The binder covers a patch of strands on a plasmid stabilization protein from Piscirickettsiaceae, along with the start of a helix and the neighbouring loops. The middle of this surface is largely hydrophobic, with lysines, glutamines and an aspartate around its edge.

Target sequence: MKIIYTKQAQIQLKEVKAFIAKDNPRAAKTHLLQIKSKIELLADLPFIGQINPILNKQSVRDWVVLGYKVIYKVSENQLVILAIYKNIDFDDSTLAENL

Starting binder, an 80-residue minibinder: QSESEKEVRDLLEEIEAMIILIFMIIRSIMKRIAKAKKKGKKSKKEKKEVERDLKQLLKYITDLIELLQELIKKIEEAQQ

Predicted complex (target, then binder):
Amino acid sequence: MKIIYTKQAQIQLKEVKAFIAKDNPRAAKTHLLQIKSKIELLADLPFIGQINPILNKQSVRDWVVLGYKVIYKVSENQLVILAIYKNIDFDDSTLAENL
Amino acid sequence: QSESEKEVRDLLEEIEAMIILIFMIIRSIMKRIAKAKKKGKKSKKEKKEVERDLKQLLKYITDLIELLQELIKKIEEAQQ
């Protein structure tokens, strides 16, 4: 299953790296690689995330990765990462290191 | 054929992403306003965060409008 990122998701990945890099640039690269690595696992289990309550479609799922919410759409041959969003309920720049 | 269909699909996926982001930031704004009401005069930090979120919301809405305008152009071109 092919994984594709929207322009918004690509921008958000850069913002995640920049946000973490303010404290530790080397940790930012490692965390970004860990986030991408966990996203790649969705190709094997595309329906493991919860149904996104905003769009409320079986094909649109939420998956929490290292304190970030990954919102993605499952199609027949591809998985589209729509957005990568910091969990609103806590500041996860420090907590992501503990997960 | 497939290129035009791919462009429309890509735009629709970007629109879906912007809609989700708009809803999430609205939720953030609602939570911060509720917290500011509980704190009263001690809520200066929460009020600054709401202002920041409102500016971000305006940016997302502007981006969505641009995506919709591009989608309309693509549909009009396909009818040609």

Every structure and outcome described here comes from computation, and none has been measured.

The starting binder makes contact through its first helix. Its A17, I20, L21, F23 and M24 cover target I54, L55, I71, L82, A83 and Y85. Binder E14 hydrogen-bonds to the backbone of target K7 and Q8, while binder E16 and K31 form salt bridges with target K73 and D89, respectively. Each design is built on and compared with the best so far, called the template. All substitutions are in the binder.

The first design carries L67->F, at a second-helix position with no lasting target contact. It comes out ahead in the prediction and becomes the template. F67 makes no consistent contact either, so the interface does not explain the gain.

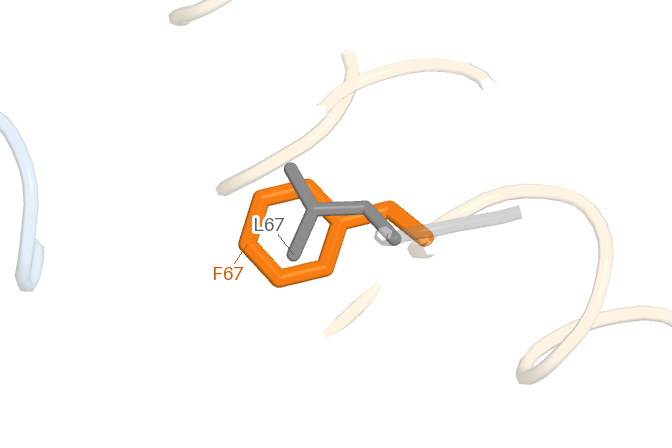
L67->F is shown with the old side chain in gray and the new in orange; target residues, blue in the close-ups, are too distant to appear here. Here and below, any dashes link polar atoms that lie close in one sampled model; a bond that most other predictions lack is treated as absent in the text.

R52->K exchanges one positive side chain for another on the second helix, where R52 does not engage the target. Computed binding is essentially unchanged, and the template keeps R52. K52 also stays off the target, which fits the lack of effect.

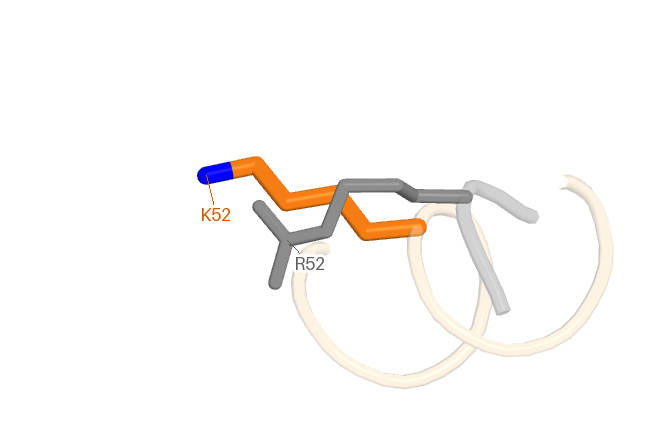
R52->K is shown with no target residue near enough to draw.

L21->F alters a leucine that rests against target Q8, Q12 and A83. Computed binding goes down sharply, and L21 stays. The model cannot place this binder reliably, so there are no new contacts to read. The aromatic ring may be too bulky for the space leucine fills.

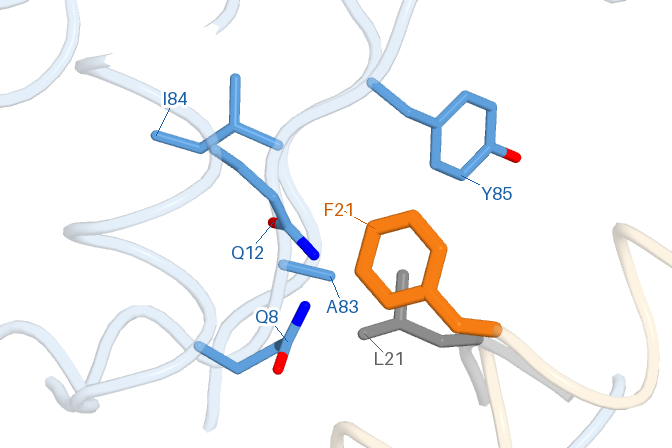
L21->F is shown among target Q8, Q12, A83, I84 and Y85.

The next design combines L21->F with I26->L and S28->I. In the template, L21 meets target Q8, Q12 and A83, I26 has no regular partner, and S28 grazes target Y85 and I88. The combination comes out far behind in the prediction and is dropped. Its placement is again uncertain. F21 could account for that alone, so little is learned about the other substitutions.

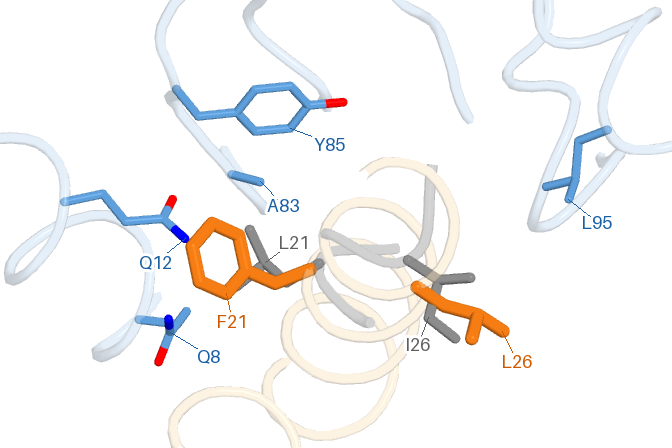
L21->F and I26->L appear with target Q8, Q12, A83, Y85 and L95.

L21->V puts a smaller, beta-branched residue at the same contact with target Q8, Q12 and A83. This is predicted to weaken binding, and the template is retained. V21 only brushes target Q12. Valine seems too short where phenylalanine seems too large, suggesting a site selective for size and shape.

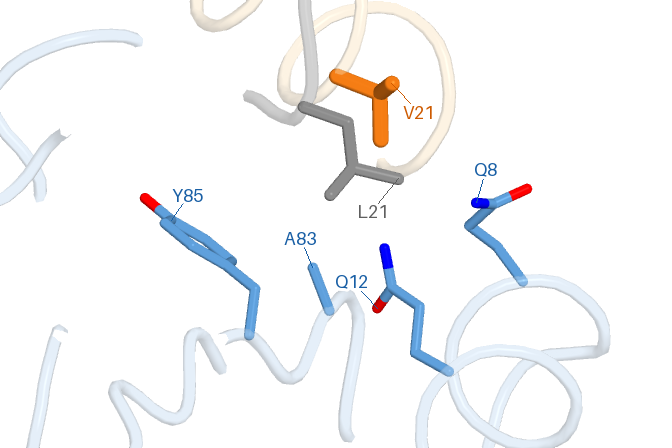
L21->V is drawn beside target Q8, Q12, A83 and Y85.

Another design makes E16->K, L21->A, R27->Q and K31->R. Besides the L21 contacts, these involve E16's packing against target L55 and salt bridge to target K73, R27's light touch on target F90, and K31's hydrogen bond to the backbone of target D89. By the model, this design is much less likely to bind, and it is set aside. No dependable pose emerges. Alanine probably underfills position 21 and K16 may repel target K73, but the effects cannot be separated.

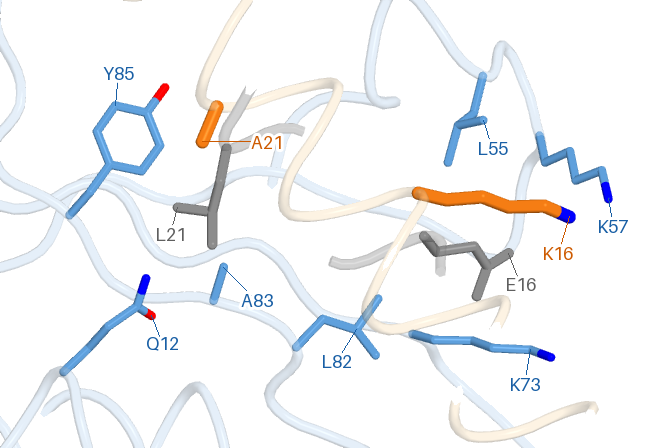
L21->A and E16->K are shown with target Q12, L55, K57, K73, L82, A83 and Y85.

E14->G and I19->M accompany L21->A in the following design. E14 lies against target T6 and K7 and bonds to the latter's backbone, I19 skims target I54 and L55, and L21 contacts target Q8, Q12 and A83. The set is expected to reduce affinity greatly and is not kept. The binder's position is unresolved. Glycine removes a hydrogen-bonding side chain and favors helices poorly, which may compound lost packing at position 21.

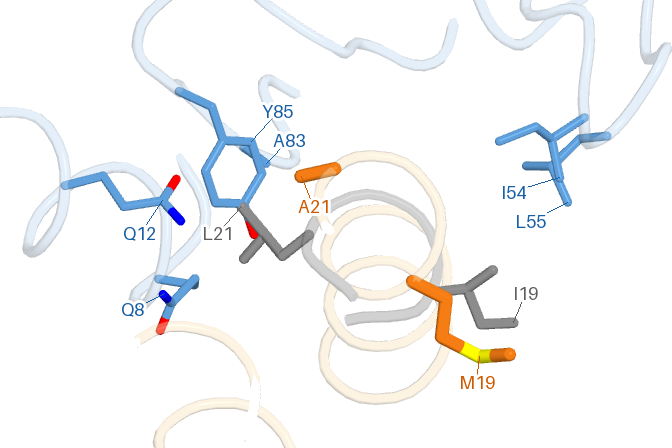
L21->A and I19->M appear alongside target Q8, Q12, I54, L55, A83 and Y85.

E16->L, I20->L, M24->L and K31->R are made together. E16 pairs with target K73, I20 sits against target L55 and I71, M24 contacts target K69, I71 and Y85, and K31 bonds to the backbone of target D89. Computed binding falls steeply, leaving the template as it is. The model offers no trustworthy arrangement of the complex. The missing salt bridge and the reshaped hydrophobic face are both plausible causes.

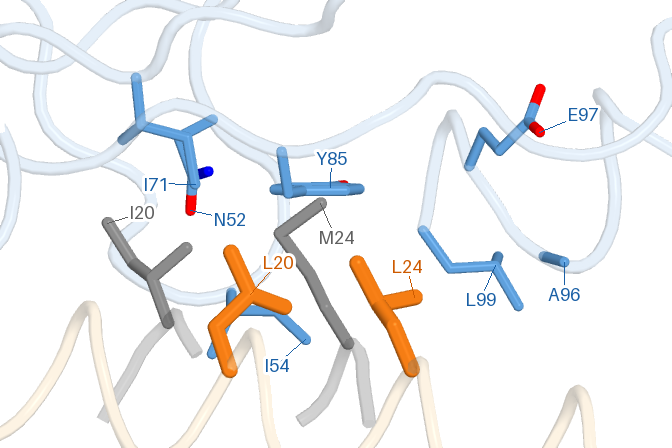
I20->L and M24->L are drawn with target N52, I54, I71, Y85, A96, E97 and L99.

The next substitutions are I25->M, M30->F and K31->L. I25 lightly touches target Y85, M30 has no settled contact, and K31 hydrogen-bonds to the backbone of target D89. The design comes out behind in the prediction and is discarded. M25 lacks a steady partner, while F30 reaches target L99 and L31 rests on target F90. These hydrophobic contacts at the rim may not repay the lost hydrogen bond.

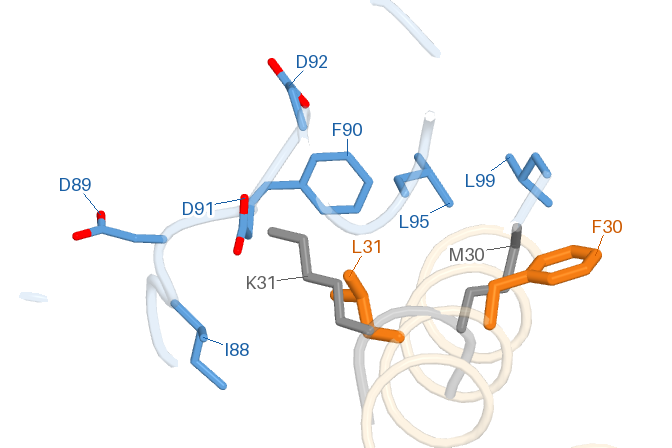
K31->L and M30->F are shown near target I88, D89, F90, D91, D92, L95 and L99.

K31->R now comes with E49->R, D53->N and D63->N on the second helix. Of the old residues, only K31 holds the target, at the backbone of D89. The set is predicted to strengthen binding, and all of it enters the template. R31 forms a salt bridge with target D89 and N63 grazes target Q8, while R49 and N53 make no stable contact and binder L21 loses target Q12. The salt bridge may help, as may having less negative charge near the target's acidic loop, but no substitution can be credited alone.

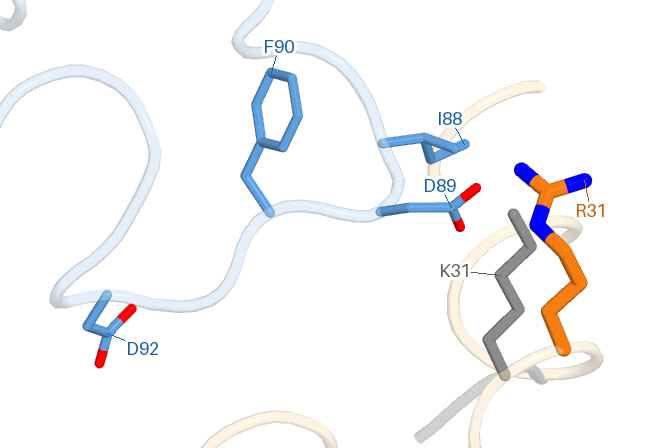
K31->R is drawn with target I88, D89, F90 and D92.

E13->D, F23->I and M24->L change the contact face of the first helix. E13 lies against target V80 and L82, F23 against target I54, and M24 against target I54, I71 and Y85. Computed binding goes up, making this the template. The binder shifts on the target. D13 keeps target V80 and gains a salt bridge to target K73, I23 retains target I54, and L24 meets target I54, Y85 and I88. The added charge pair and adjusted fit may both contribute.

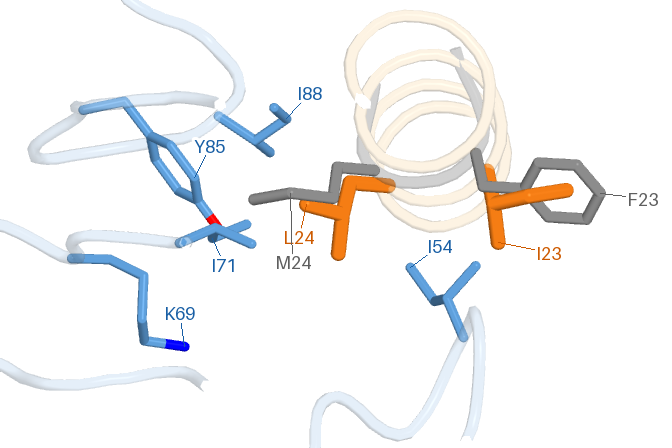
M24->L and F23->I appear with target I54, K69, I71, Y85 and I88.

The following design makes R9->H, L24->R, R31->Q and R49->S. In the shifted template, R9 is clear of the target, L24 contacts target I54, Y85 and I88, R31 just reaches target I88, and R49 forms a salt bridge with target D89. The model rates this design far less likely to bind, and it is not adopted. The pose moves again: R24 lies against target Y85 and L95 and pairs with target D92, Q31 meets target F90, and H9 and S49 have no lasting partners. Binder E14 also loses its backbone bond to target Q8. The new salt bridge apparently cannot offset the lost packing and polar contacts.

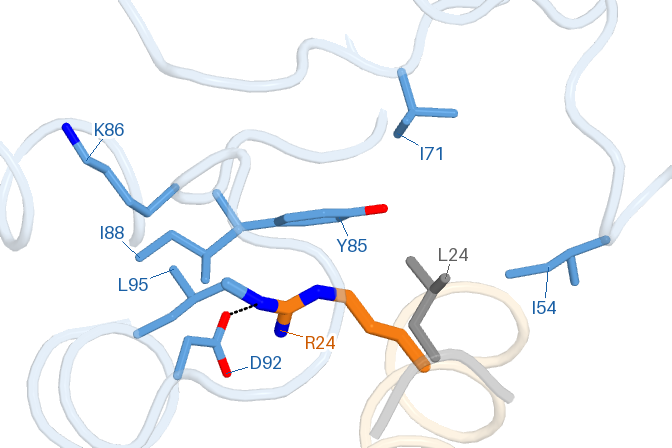
L24->R is shown among target I54, I71, Y85, K86, I88, D92 and L95.

E14->N replaces a glutamate that lies against target T6 and K7 and hydrogen-bonds to the backbone of target K7 and Q8. It is expected to reduce affinity, so E14 stays. N14 keeps target T6 and the bond to target K7 but loses the bond to target Q8, and it is now binder F67 that leans on target K7. Glutamate's reach and negative charge probably suit the exposed backbone amides at the start of this target helix better than a short, neutral side chain does.

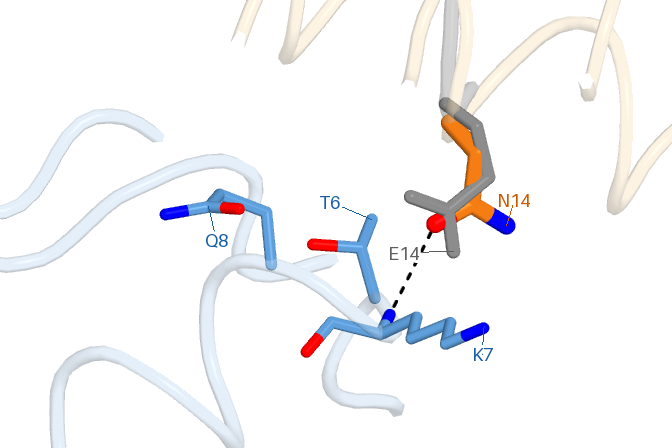
E14->N is drawn beside target T6, K7 and Q8.

I20->L changes the branching of a side chain seated against target I54, L55 and I71. The design falls behind in the prediction, and I20 is retained. L20 holds target I54 and I71 but loses target L55. Elsewhere, binder E14 loses its bond to target Q8 and binder L21 leaves target A83. Isoleucine's shape seems to help seat the whole helix.

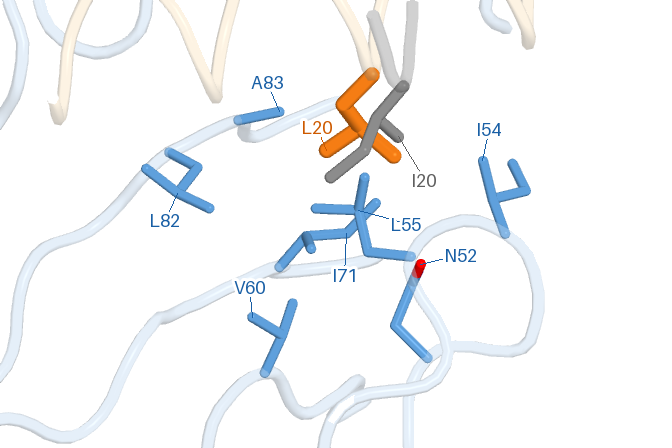
I20->L appears among target N52, I54, L55, V60, I71, L82 and A83.

R27->I, K45->Y, R52->N and Y60->Q involve peripheral positions. R27 skims target I54, Y60 brushes target Q8 and Q12, and K45 and R52 have no consistent contact. Computed binding drops heavily, and the template stands. No reliable pose is found, and the faint original contacts do not explain so large a loss.

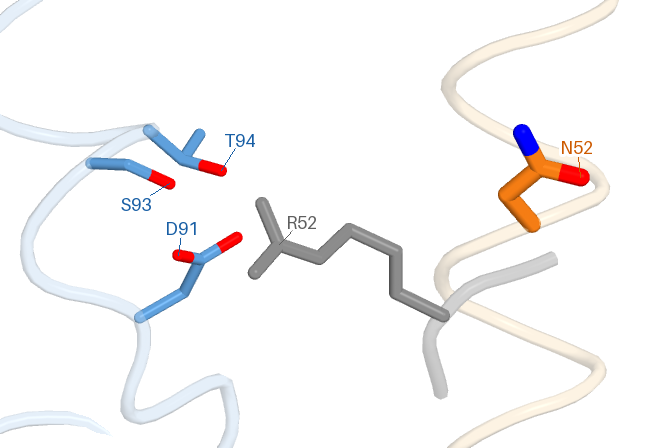
R52->N is shown near target D91, S93 and T94, with the variant overlaid on the template's pose.

Another design combines E14->H, S28->Y, R32->S and Y60->N. E14 bonds to the backbone of target K7 and Q8, S28 and R32 hold target D89 by a hydrogen bond and a salt bridge, and Y60 grazes target Q8 and Q12. The combination is predicted to weaken binding severely and is not carried forward. The model cannot settle on a placement. Disrupting polar contacts at both ends of the interface is a likely cause, though their shares are unknown.

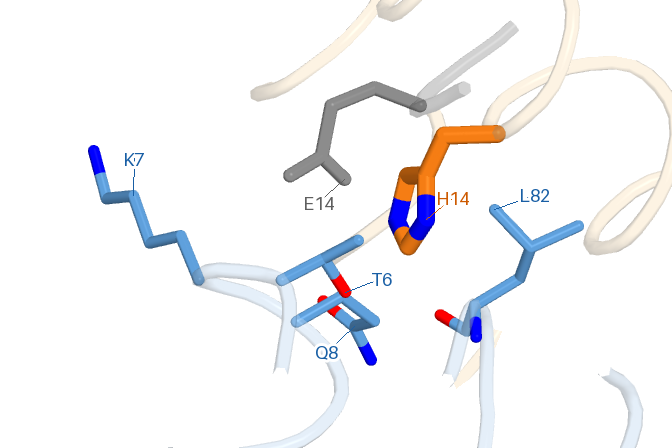
E14->H is drawn with target T6, K7, Q8 and L82.

The best design overall carries E13->D, F23->I, M24->L, K31->R, E49->R, D53->N, D63->N and L67->F. It comes out far ahead of the starting binder in the prediction, and its interface is modelled with confidence.

Final sequence: QSESEKEVRDLLDEIEAMIILIILIIRSIMRRIAKAKKKGKKSKKEKKRVERNLKQLLKYITNLIEFLQELIKKIEEAQQ

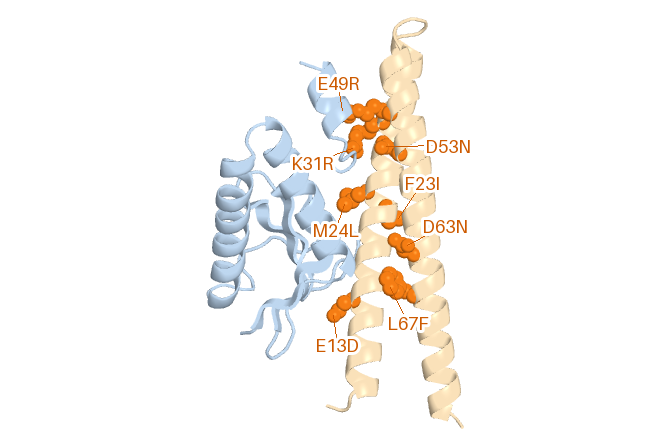
The whole final complex shows the target in pale blue and the binder in pale orange, with side chains that differ from the start as orange spheres.

The predictions favor a helix that lays closely fitted aliphatic side chains across the middle of this site. Isoleucine suits binder position 20, against target I54, L55 and I71, and leucine suits position 21, against target Q8 and A83. Single substitutions support both preferences. Around them, binder A17 meets target L82, M18 meets target Q8, I23 covers target I54, and L24 spans target I54, Y85 and I88.

At the edges, the predictions favor complementary polar groups, most clearly glutamate at binder position 14 for the backbone of target K7 and Q8. Acidic binder residues D13 and E16 pair with target K73, and E16 also with target K57. Target D89 takes hydrogen bonds from binder S28 and N53 and salt bridges from binder R32 and R49. Apart from E14, these polar roles rest on modelled contacts and combined substitutions.

The predictions argue against phenylalanine or valine at binder position 21, leucine at 20 and asparagine at 14. With less certainty, because the substitutions come in groups, they also argue against removing the acid at 16, placing a charge at 24, or trading the polar partners of target D89 for hydrophobic contacts at the rim.